User: The target is a YdhG-like domain-containing protein from Winkia.

Target sequence: MADISIFKDFIASVSEGEARDSYAGLLEWVATKFPELEPVIKWNKPMFLLDGTFIFGLYAATKHMSVAVEKNIFEQFLPKIEQAGYTHGKKLFRIRYDQETNYDLLEEILRAQIEDKRGLDRFWK

Starting nanobody sequence: QVQLQESGGGLVQPGGSLRLSCAASGFTSGFLGMSWVRQAPGEGREWVSTILAGFGLIYYADSVEGRFTIARDNVKNTLYLLMDSLKSDDTAVYYCARFAVSPGGGSRYYWGQGTQVTVSS

Predicted starting complex, target first:
């Protein structure tokens, strides 16, 4: 199980209660479900890497968290992201803390990222 | 089928101690974090403490830090709140709450029934 204690201040920055629990819970879920991923802080943002390559970022805002993945995977999953009711930008989507988190979708996305990055040696694709 | 059951509340004098327990059952995979939340008479709910399943991540409200200790027994699937140096302001119904991933992949915030803590001289 990956140790996410390096994210403690990012977690603390989210409003206490359900919002903080949702954000911390998703970070902990990634670390538990995908123990091969390394939690790191890059550009003052929480991220998970596979052998030094970017897999997943989870960026807290006041009322939502933003999920960051590579653009090719984001585009592949965009229909399901929209069907789940999440707003999005060009390569980020947003889960409000008062929304249900779709962990099945997140698992599909993470597995696709891991498979797409397996054997690569650069941070970005 | 999912149940959270709090116990250990009671009447104590100021400066006293209590240990609250929360037994969890019916959860499958995806145990994420467990929290204590309290509600004093005539007030909204106030978050008290959270412990994540992972090591080293425990959070306390400023009002209880240094006096309360959250702990978790993963074998018994039980959450504890050790309350020391109790004050009258700690009088409330205490709920445990659990953020968990359901088998269908959604998330749910589950609540117990609460246990009353009363601090009075």
């Amino acid at each position: 199980m990956a140790d996410i204690s390096i994210f403690k201040d990012f977690i603390a920055s989210v409003s206490e209660g359900e919002a903080r629990d949702s954000y911390a819970g998703l970070l902990e879920w990634v670390a538990t479900k995908f123990p091969e991923l390394e939690p790191v802080i890059k550009w003052n943002k929480p991220m998970f890497l596979l052998d030094g390559t970017f897999i997943f970022g989870l960026y807290a805002a006041t009322k939502h968290m933003s999920v960051a993945v590579e653009k090719n995977i984001f585009e592949q999953f965009l229909p399901k992201i929209e069907q789940a009711g999440y707003t999005h930008g060009k390569k980020l989507f947003r889960i409000r803390y008062d929304q249900e988190t779709n962990y099945d979708l997140l698992e599909e996305i993470l597995r696709a990222q891991i498979e797409d990055k397996r054997g690569l040696d650069r941070f970005w694709k | 089928q999912v149940q959270l059951q709090e116990s250990g509340g009671g009447l104590v004098q100021p400066g006293g101690s209590l240990r609250l327990s929360c037994a969890a059952s019916g959860f499958t995979s995806g145990f994420l974090g467990m929290s204590w939340v309290r509600q004093a008479p005539g007030e909204g709910r106030e978050w008290v403490s959270t412990i994540l399943a992972g090591f080293g991540l425990i959070y306390y409200a400023d009002s209880v830090e240094g006096r309360f200790t959250i702990a978790r027994d993963n074998v018994k699937n039980t959450l504890y709140l050790l309350m020391d140096s109790l004050k009258s302001d700690d009088t409330a119904v205490y709920y445990c709450a659990r953020f968990a991933v359901s088998p269908g992949g959604g998330s749910r915030y589950y609540w117990g029934q609460g246990t009353q803590v009363t601090v009075s001289s």

All structures and binding outcomes here come from computation, not experiment.

Numbering each chain sequentially, what does Gly33→Glu + Tyr59→Phe do to the nanobody?

Expert: Predicted affinity decreases sharply. In the starting binder, Gly33 in CDR1 grazes target Glu28, while Tyr59 in CDR2 hydrogen-bonds to the target's Lys8 backbone and rests against Ile11 and Ala12. The variant has no reliable pose. Repulsion between glutamates or loss of the tyrosine hydroxyl could be responsible.

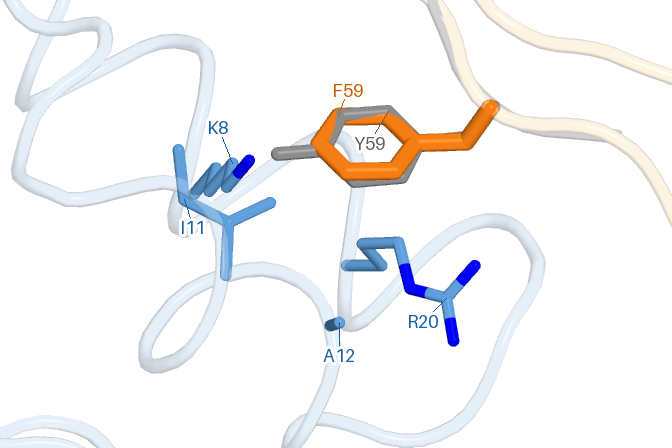
Tyr59→Phe is laid onto the earlier pose, with the old side chain gray, the new one orange, and target Lys8, Ile11, Ala12 and Arg20 blue. Dashes in these pictures mark polar contacts in a single prediction; some don't hold up in repeat predictions, and the text doesn't count them.

User: What about Tyr59→Trp + Tyr109→Asp?

Expert: This is a poorer predicted binder, so the start remains the current lead. Binder Tyr109 in CDR3 lies against target Glu18 and Asp21 and hydrogen-bonds to the latter. Aspartate would bring negative charge to those acids, and tryptophan may not reproduce Tyr59's bond, but the variant cannot be placed with confidence.

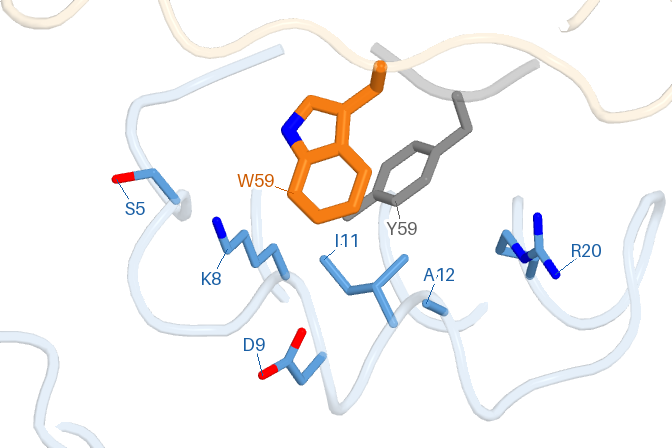
Tyr59→Trp is shown with target Lys8, Ile11, Ala12 and Arg20.

User: How does Val101→Leu + Ser107→Thr fare?

Expert: This CDR3 pair is predicted to be beneficial and becomes the current lead. Binder Leu101 keeps valine's contact with target Tyr103, while Thr107 loses serine's hydrogen bonds to target Glu100 and Thr101. Elsewhere, binder Tyr59 switches its bond from target Lys8 to Asp21. These mixed changes do not clearly explain the gain.

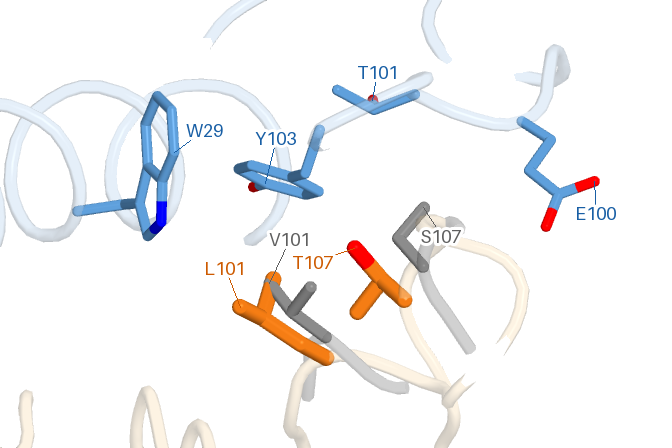
Val101→Leu + Ser107→Thr is shown with target Trp29, Glu100, Thr101 and Tyr103.

User: And Ser35→Asn + Gly106→Asp?

Expert: The pair is predicted to be strongly deleterious. In the current lead, Ser35 in CDR1 hydrogen-bonds to target Asp21, and the backbone of Gly106 in CDR3 bonds to target Glu100. No dependable pose emerges, but asparagine may fit poorly in serine's place, and aspartate may repel Glu100.

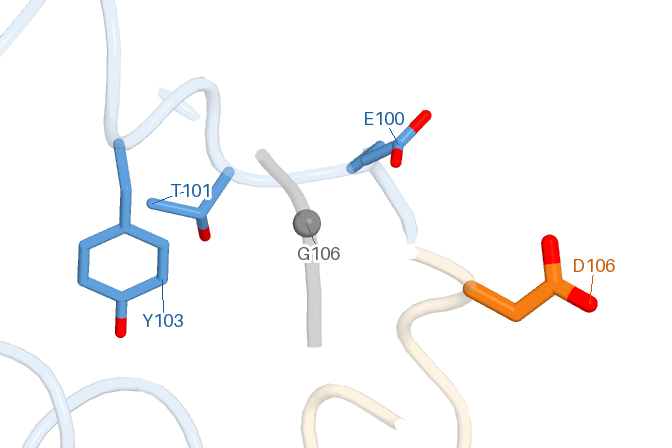
Gly106→Asp is laid onto the earlier pose beside target Glu100, Thr101 and Tyr103.

User: What happens with Gly105→Ser + Tyr109→Lys?

Expert: Predicted affinity decreases. Binder Gly105 in CDR3 pairs its backbone with that of target Tyr103, whereas serine makes no lasting contact. Binder Lys109 only brushes target Asp21, giving up tyrosine's hydrogen bond there and its packing against Glu18. A complementary charge apparently does not make up for these losses.

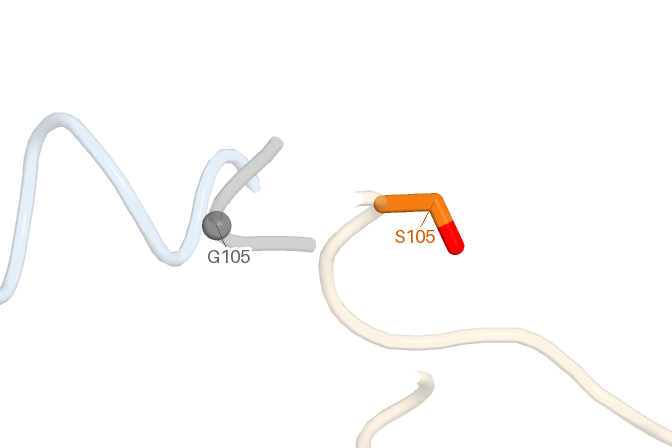
Gly105→Ser is shown with the old binder laid onto the new pose and no target residue near enough to draw.

User: What about Gly54→Lys + Leu101→Asp?

Expert: This is a much poorer predicted binder, with no trustworthy pose. The backbone of binder Gly54 in CDR2 bonds to target Glu28, and binder Leu101 leans on target Tyr103. Lysine might crowd the CDR2 loop, while aspartate would replace a hydrophobic contact with a charge that is costly to bury.

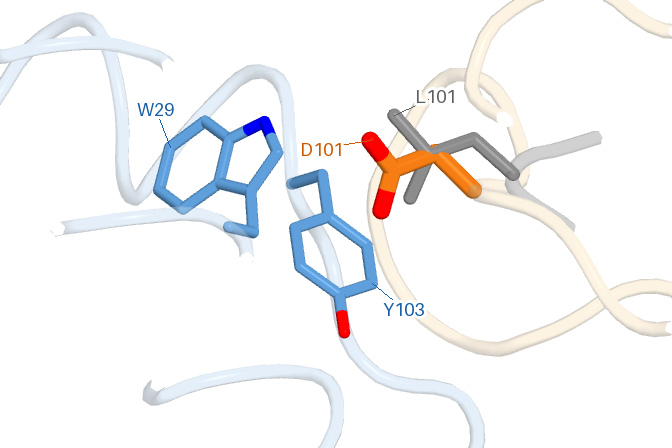
Leu101→Asp is laid onto the earlier pose beside target Trp29 and Tyr103.

User: How does Phe55→Ser + Thr107→Ser fare?

Expert: Predicted affinity increases, and both substitutions are carried forward. Binder Phe55 in CDR2 rests on target Met1 and Asp3; serine instead hydrogen-bonds to target Glu28 through both backbone and side chain. Binder Tyr59 also regains its bond to target Lys8. The restored Ser107, like threonine, only skims target Tyr103, so Ser55 seems the likelier contributor, though this pair does not isolate it.

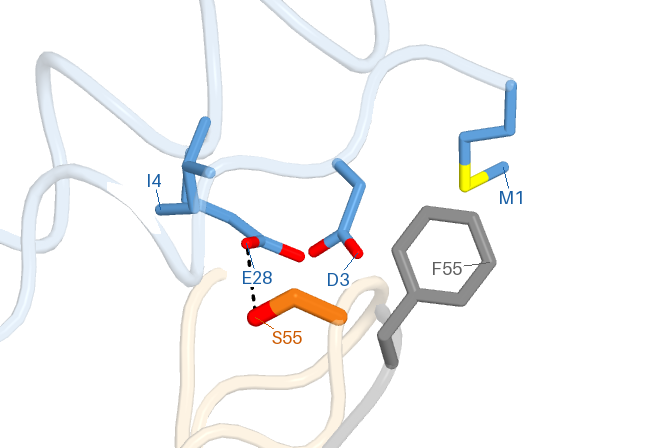
Phe55→Ser is shown with target Met1, Asp3, Ile4 and Glu28.

User: And Leu32→Asp + Gly106→Met?

Expert: A large decrease in affinity is predicted. Binder Leu32 in CDR1 lightly touches target Gly25, Glu28, Trp29 and Tyr103, an aromatic and acidic setting that probably disfavors aspartate. Binder Gly106 sits at the edge of the target's Glu100 loop. With the variant's placement uncertain, methionine's effect there is unclear.

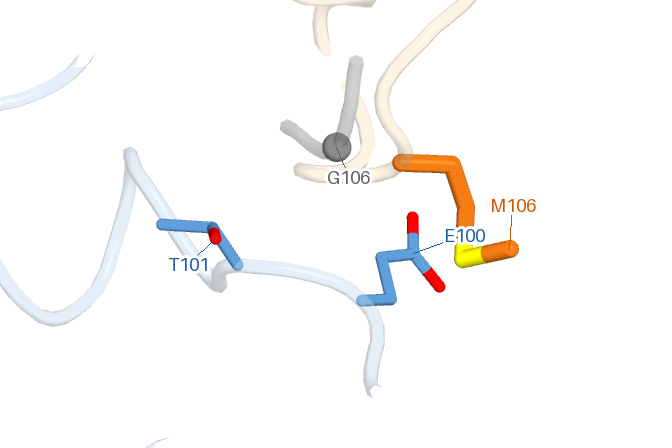
Gly106→Met is laid onto the earlier pose beside target Glu100 and Thr101.

User: What does Ser35→Gly + Leu52→Arg do?

Expert: It is predicted to be highly deleterious and yields no convincing pose. Glycine removes the hydroxyl that binder Ser35 offers target Asp21. Binder Leu52 in CDR2 sits against Ala24 on a target helix, where a long, charged arginine may not fit. Either substitution could account for the drop.

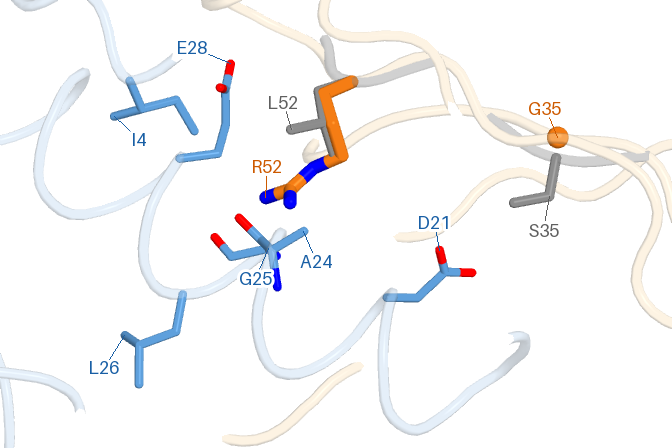
Ser35→Gly + Leu52→Arg is laid onto the earlier pose near target Asp21, Ala24, Gly25 and Glu28.

User: What about Leu32→Val + Gly54→Ala?

Expert: The variant is a poorer predicted binder. Binder Val32 settles against target Gly25 and Glu28, and Ala54 keeps the backbone bond to Glu28 while touching target Met1. Those contacts look harmless, but binder Tyr59 loses its bond to target Lys8 and its contact with Ala12, suggesting a cost elsewhere in the interface.

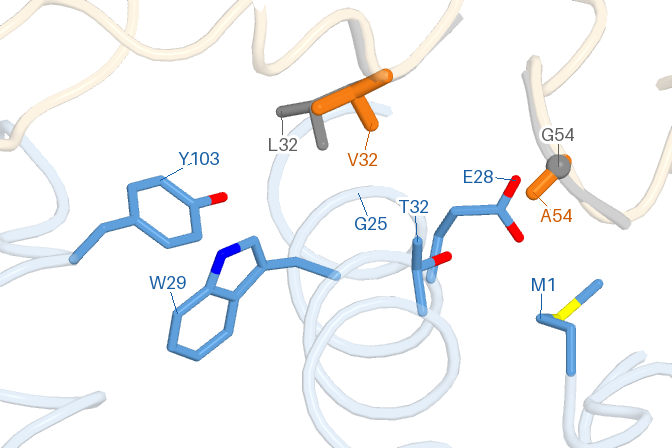
Leu32→Val + Gly54→Ala is shown with target Met1, Gly25, Glu28, Trp29 and Tyr103.

User: And Leu32→Ile + Ser107→Glu?

Expert: Predicted affinity decreases greatly. Both new side chains press more closely on target Tyr103, and Ile32 also meets target Gly25, yet binder Tyr59 again loses its bond to target Lys8. Glutamate may be unwelcome near target Glu100, but the contacts do not explain so large a decline.

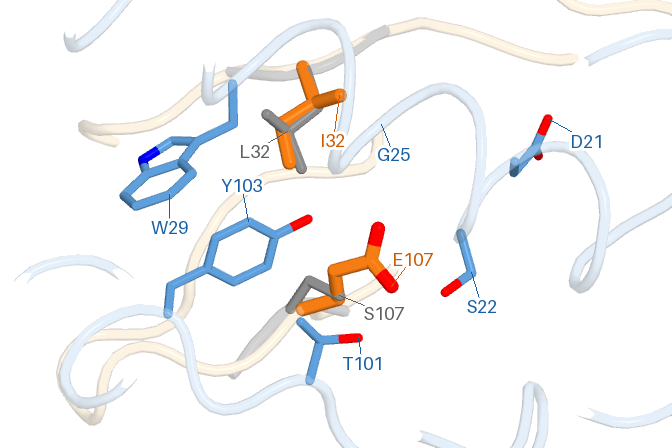
Leu32→Ile + Ser107→Glu is shown with target Gly25, Trp29, Thr101 and Tyr103.

User: How does Ser55→Ile + Leu57→Lys fare?

Expert: This CDR2 pair makes a far poorer predicted binder, without a reliable pose. Isoleucine cannot supply the side-chain bond from binder Ser55 to target Glu28. Binder Leu57 lies against target Ser5, and lysine there might be repelled by the target's nearby Lys8.

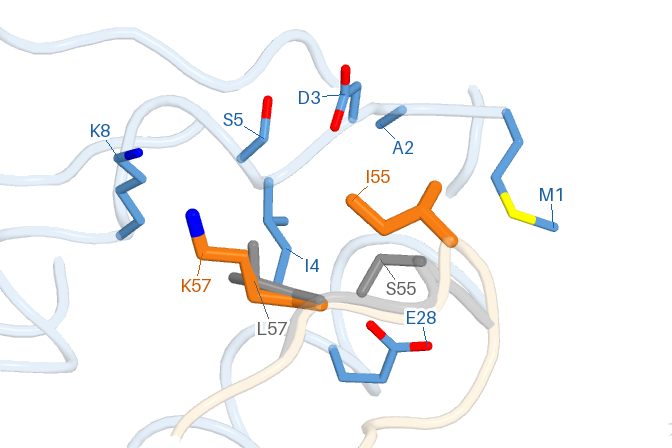
Ser55→Ile + Leu57→Lys is laid onto the earlier pose near target Ile4, Ser5, Lys8 and Glu28.

User: What does Ala53→Phe do alone?

Expert: It is predicted to be strongly deleterious. At this CDR2 position, both alanine and phenylalanine only graze target Glu28. Elsewhere, binder Tyr59 loses its packing against target Lys8, while binder Thr50 gains packing against target Asp21. The bulky ring may strain the loop, though these modest shifts leave the size of the penalty unexplained.

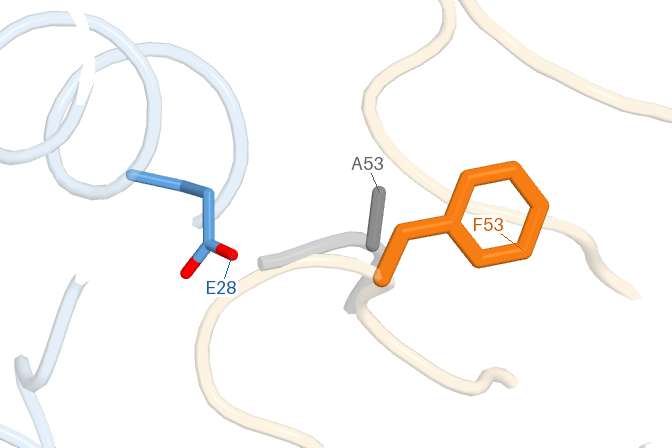
Ala53→Phe is shown with target Glu28.

User: And Leu101→Val?

Expert: Predicted affinity increases, making this the current lead. Both side chains rest on target Tyr103, and binder Tyr59 loses contact with target Ala12, so the contacts offer no clear reason; the smaller valine may simply fit CDR3 better. This design differs from the start only by Phe55→Ser, which supports a predicted benefit from that serine itself.

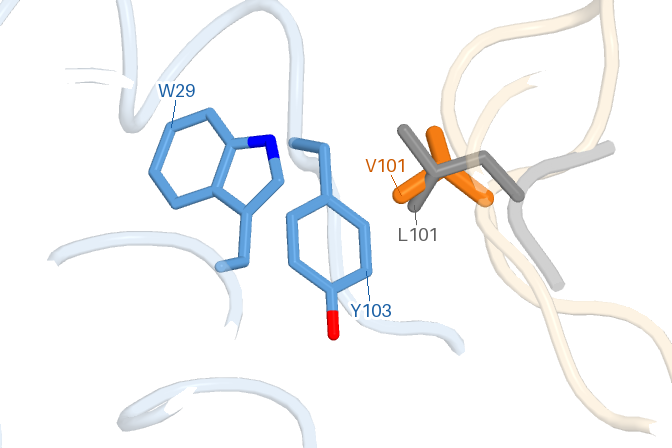
Leu101→Val is shown with target Trp29 and Tyr103.

User: What about Tyr59→Arg + Gly105→Pro?

Expert: Predicted affinity decreases steeply, and the pose is uncertain. Binder Tyr59 lies against target Ile11 and Arg20 in the current lead, so arginine could meet a like charge. Proline lacks an amide hydrogen and restricts the backbone, which may disrupt the pairing of binder Gly105 with target Tyr103.

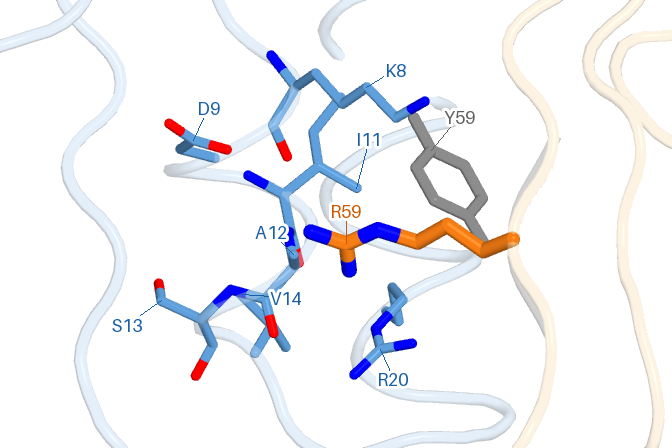
Tyr59→Arg is laid onto the earlier pose near target Lys8, Ile11, Ala12 and Arg20.

User: What happens with Phe31→Val + Gly106→Arg?

Expert: This is a better predicted binder and becomes the current lead. Where glycine only brushes the target loop, binder Arg106 lies along it, forming a salt bridge with target Glu100 and a hydrogen bond to Asn102. Binder Gly105 also gains a backbone bond to target Asp104. Position 31 in CDR1 has no persistent target contact before or after, so arginine is the more plausible cause, although valine may contribute indirectly.

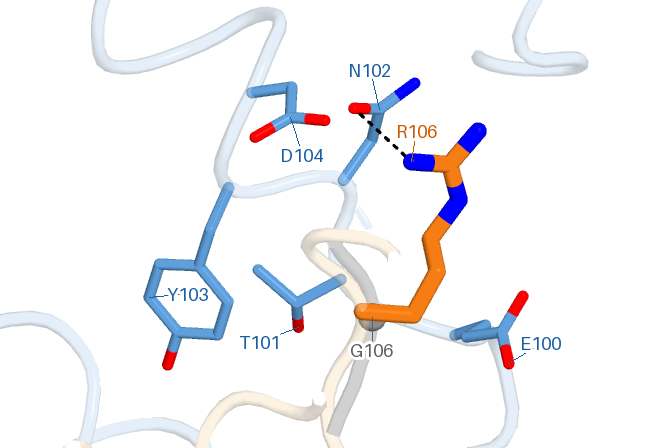
Gly106→Arg is shown with target Glu100, Thr101, Asn102, Tyr103 and Asp104.

User: And Ser55→His + Arg106→Tyr?

Expert: The pair is predicted to be deleterious, so the current lead stands. Binder His55 touches target Met1 and Asp3 but loses serine's bonds to Glu28. Binder Tyr106 still lies along the target loop and bonds to its Asn102, but cannot form the salt bridge with Glu100. Both changes give up polar contacts with target acids, which probably explains the decline.

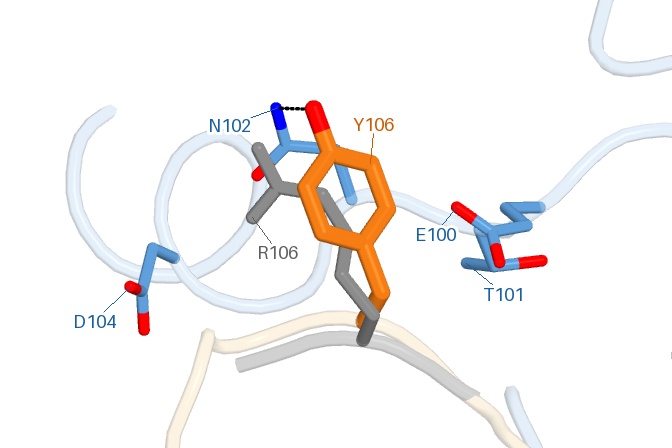
Arg106→Tyr is shown with target Glu100, Thr101, Asn102 and Asp104.

User: Which design ranks highest overall?

Expert: It is the start with Phe31→Val + Phe55→Ser + Gly106→Arg, a far better predicted binder than the original, with a confidently modelled interface.

Its sequence: QVQLQESGGGLVQPGGSLRLSCAASGFTSGVLGMSWVRQAPGEGREWVSTILAGSGLIYYADSVEGRFTIARDNVKNTLYLLMDSLKSDDTAVYYCARFAVSPGGRSRYYWGQGTQVTVSS

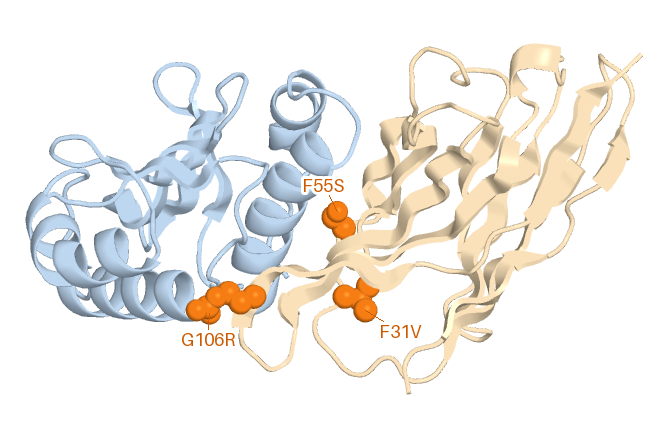
The whole complex is shown with the target pale blue, the binder pale orange, and the side chains that differ from the start as orange spheres.

User: What does this target want from a binder?

Expert: The predictions favor hydrogen-bond donors facing the target's acids. Binder Ser35, Thr50 and Tyr109 offer hydroxyls to target Asp21, the binder's Gly54 backbone and small, polar Ser55 engage target Glu28, and binder Arg106 supplies a positive partner for target Glu100. Binder Gly105 and Ser107 pair with the target backbone between Thr101 and Asp104.

Around these bonds, the predictions favor moderately sized hydrophobic side chains: binder Leu32 against target Gly25, Trp29 and Tyr103, Leu52 against target Ala24, Leu57 against target Ile4 and Ser5, and valine over leucine at binder position 101. Binder Tyr59 provides both a ring to lie against target Ile11 and Ala12 and a hydroxyl for the target's Lys8 backbone.

They disfavor phenylalanine at binder position 53. Other cautions are less certain because they come from paired substitutions: avoid adding acids near the target's acids, putting charges into hydrophobic contacts, or replacing binder Tyr59, Tyr109, Gly54 and Gly105.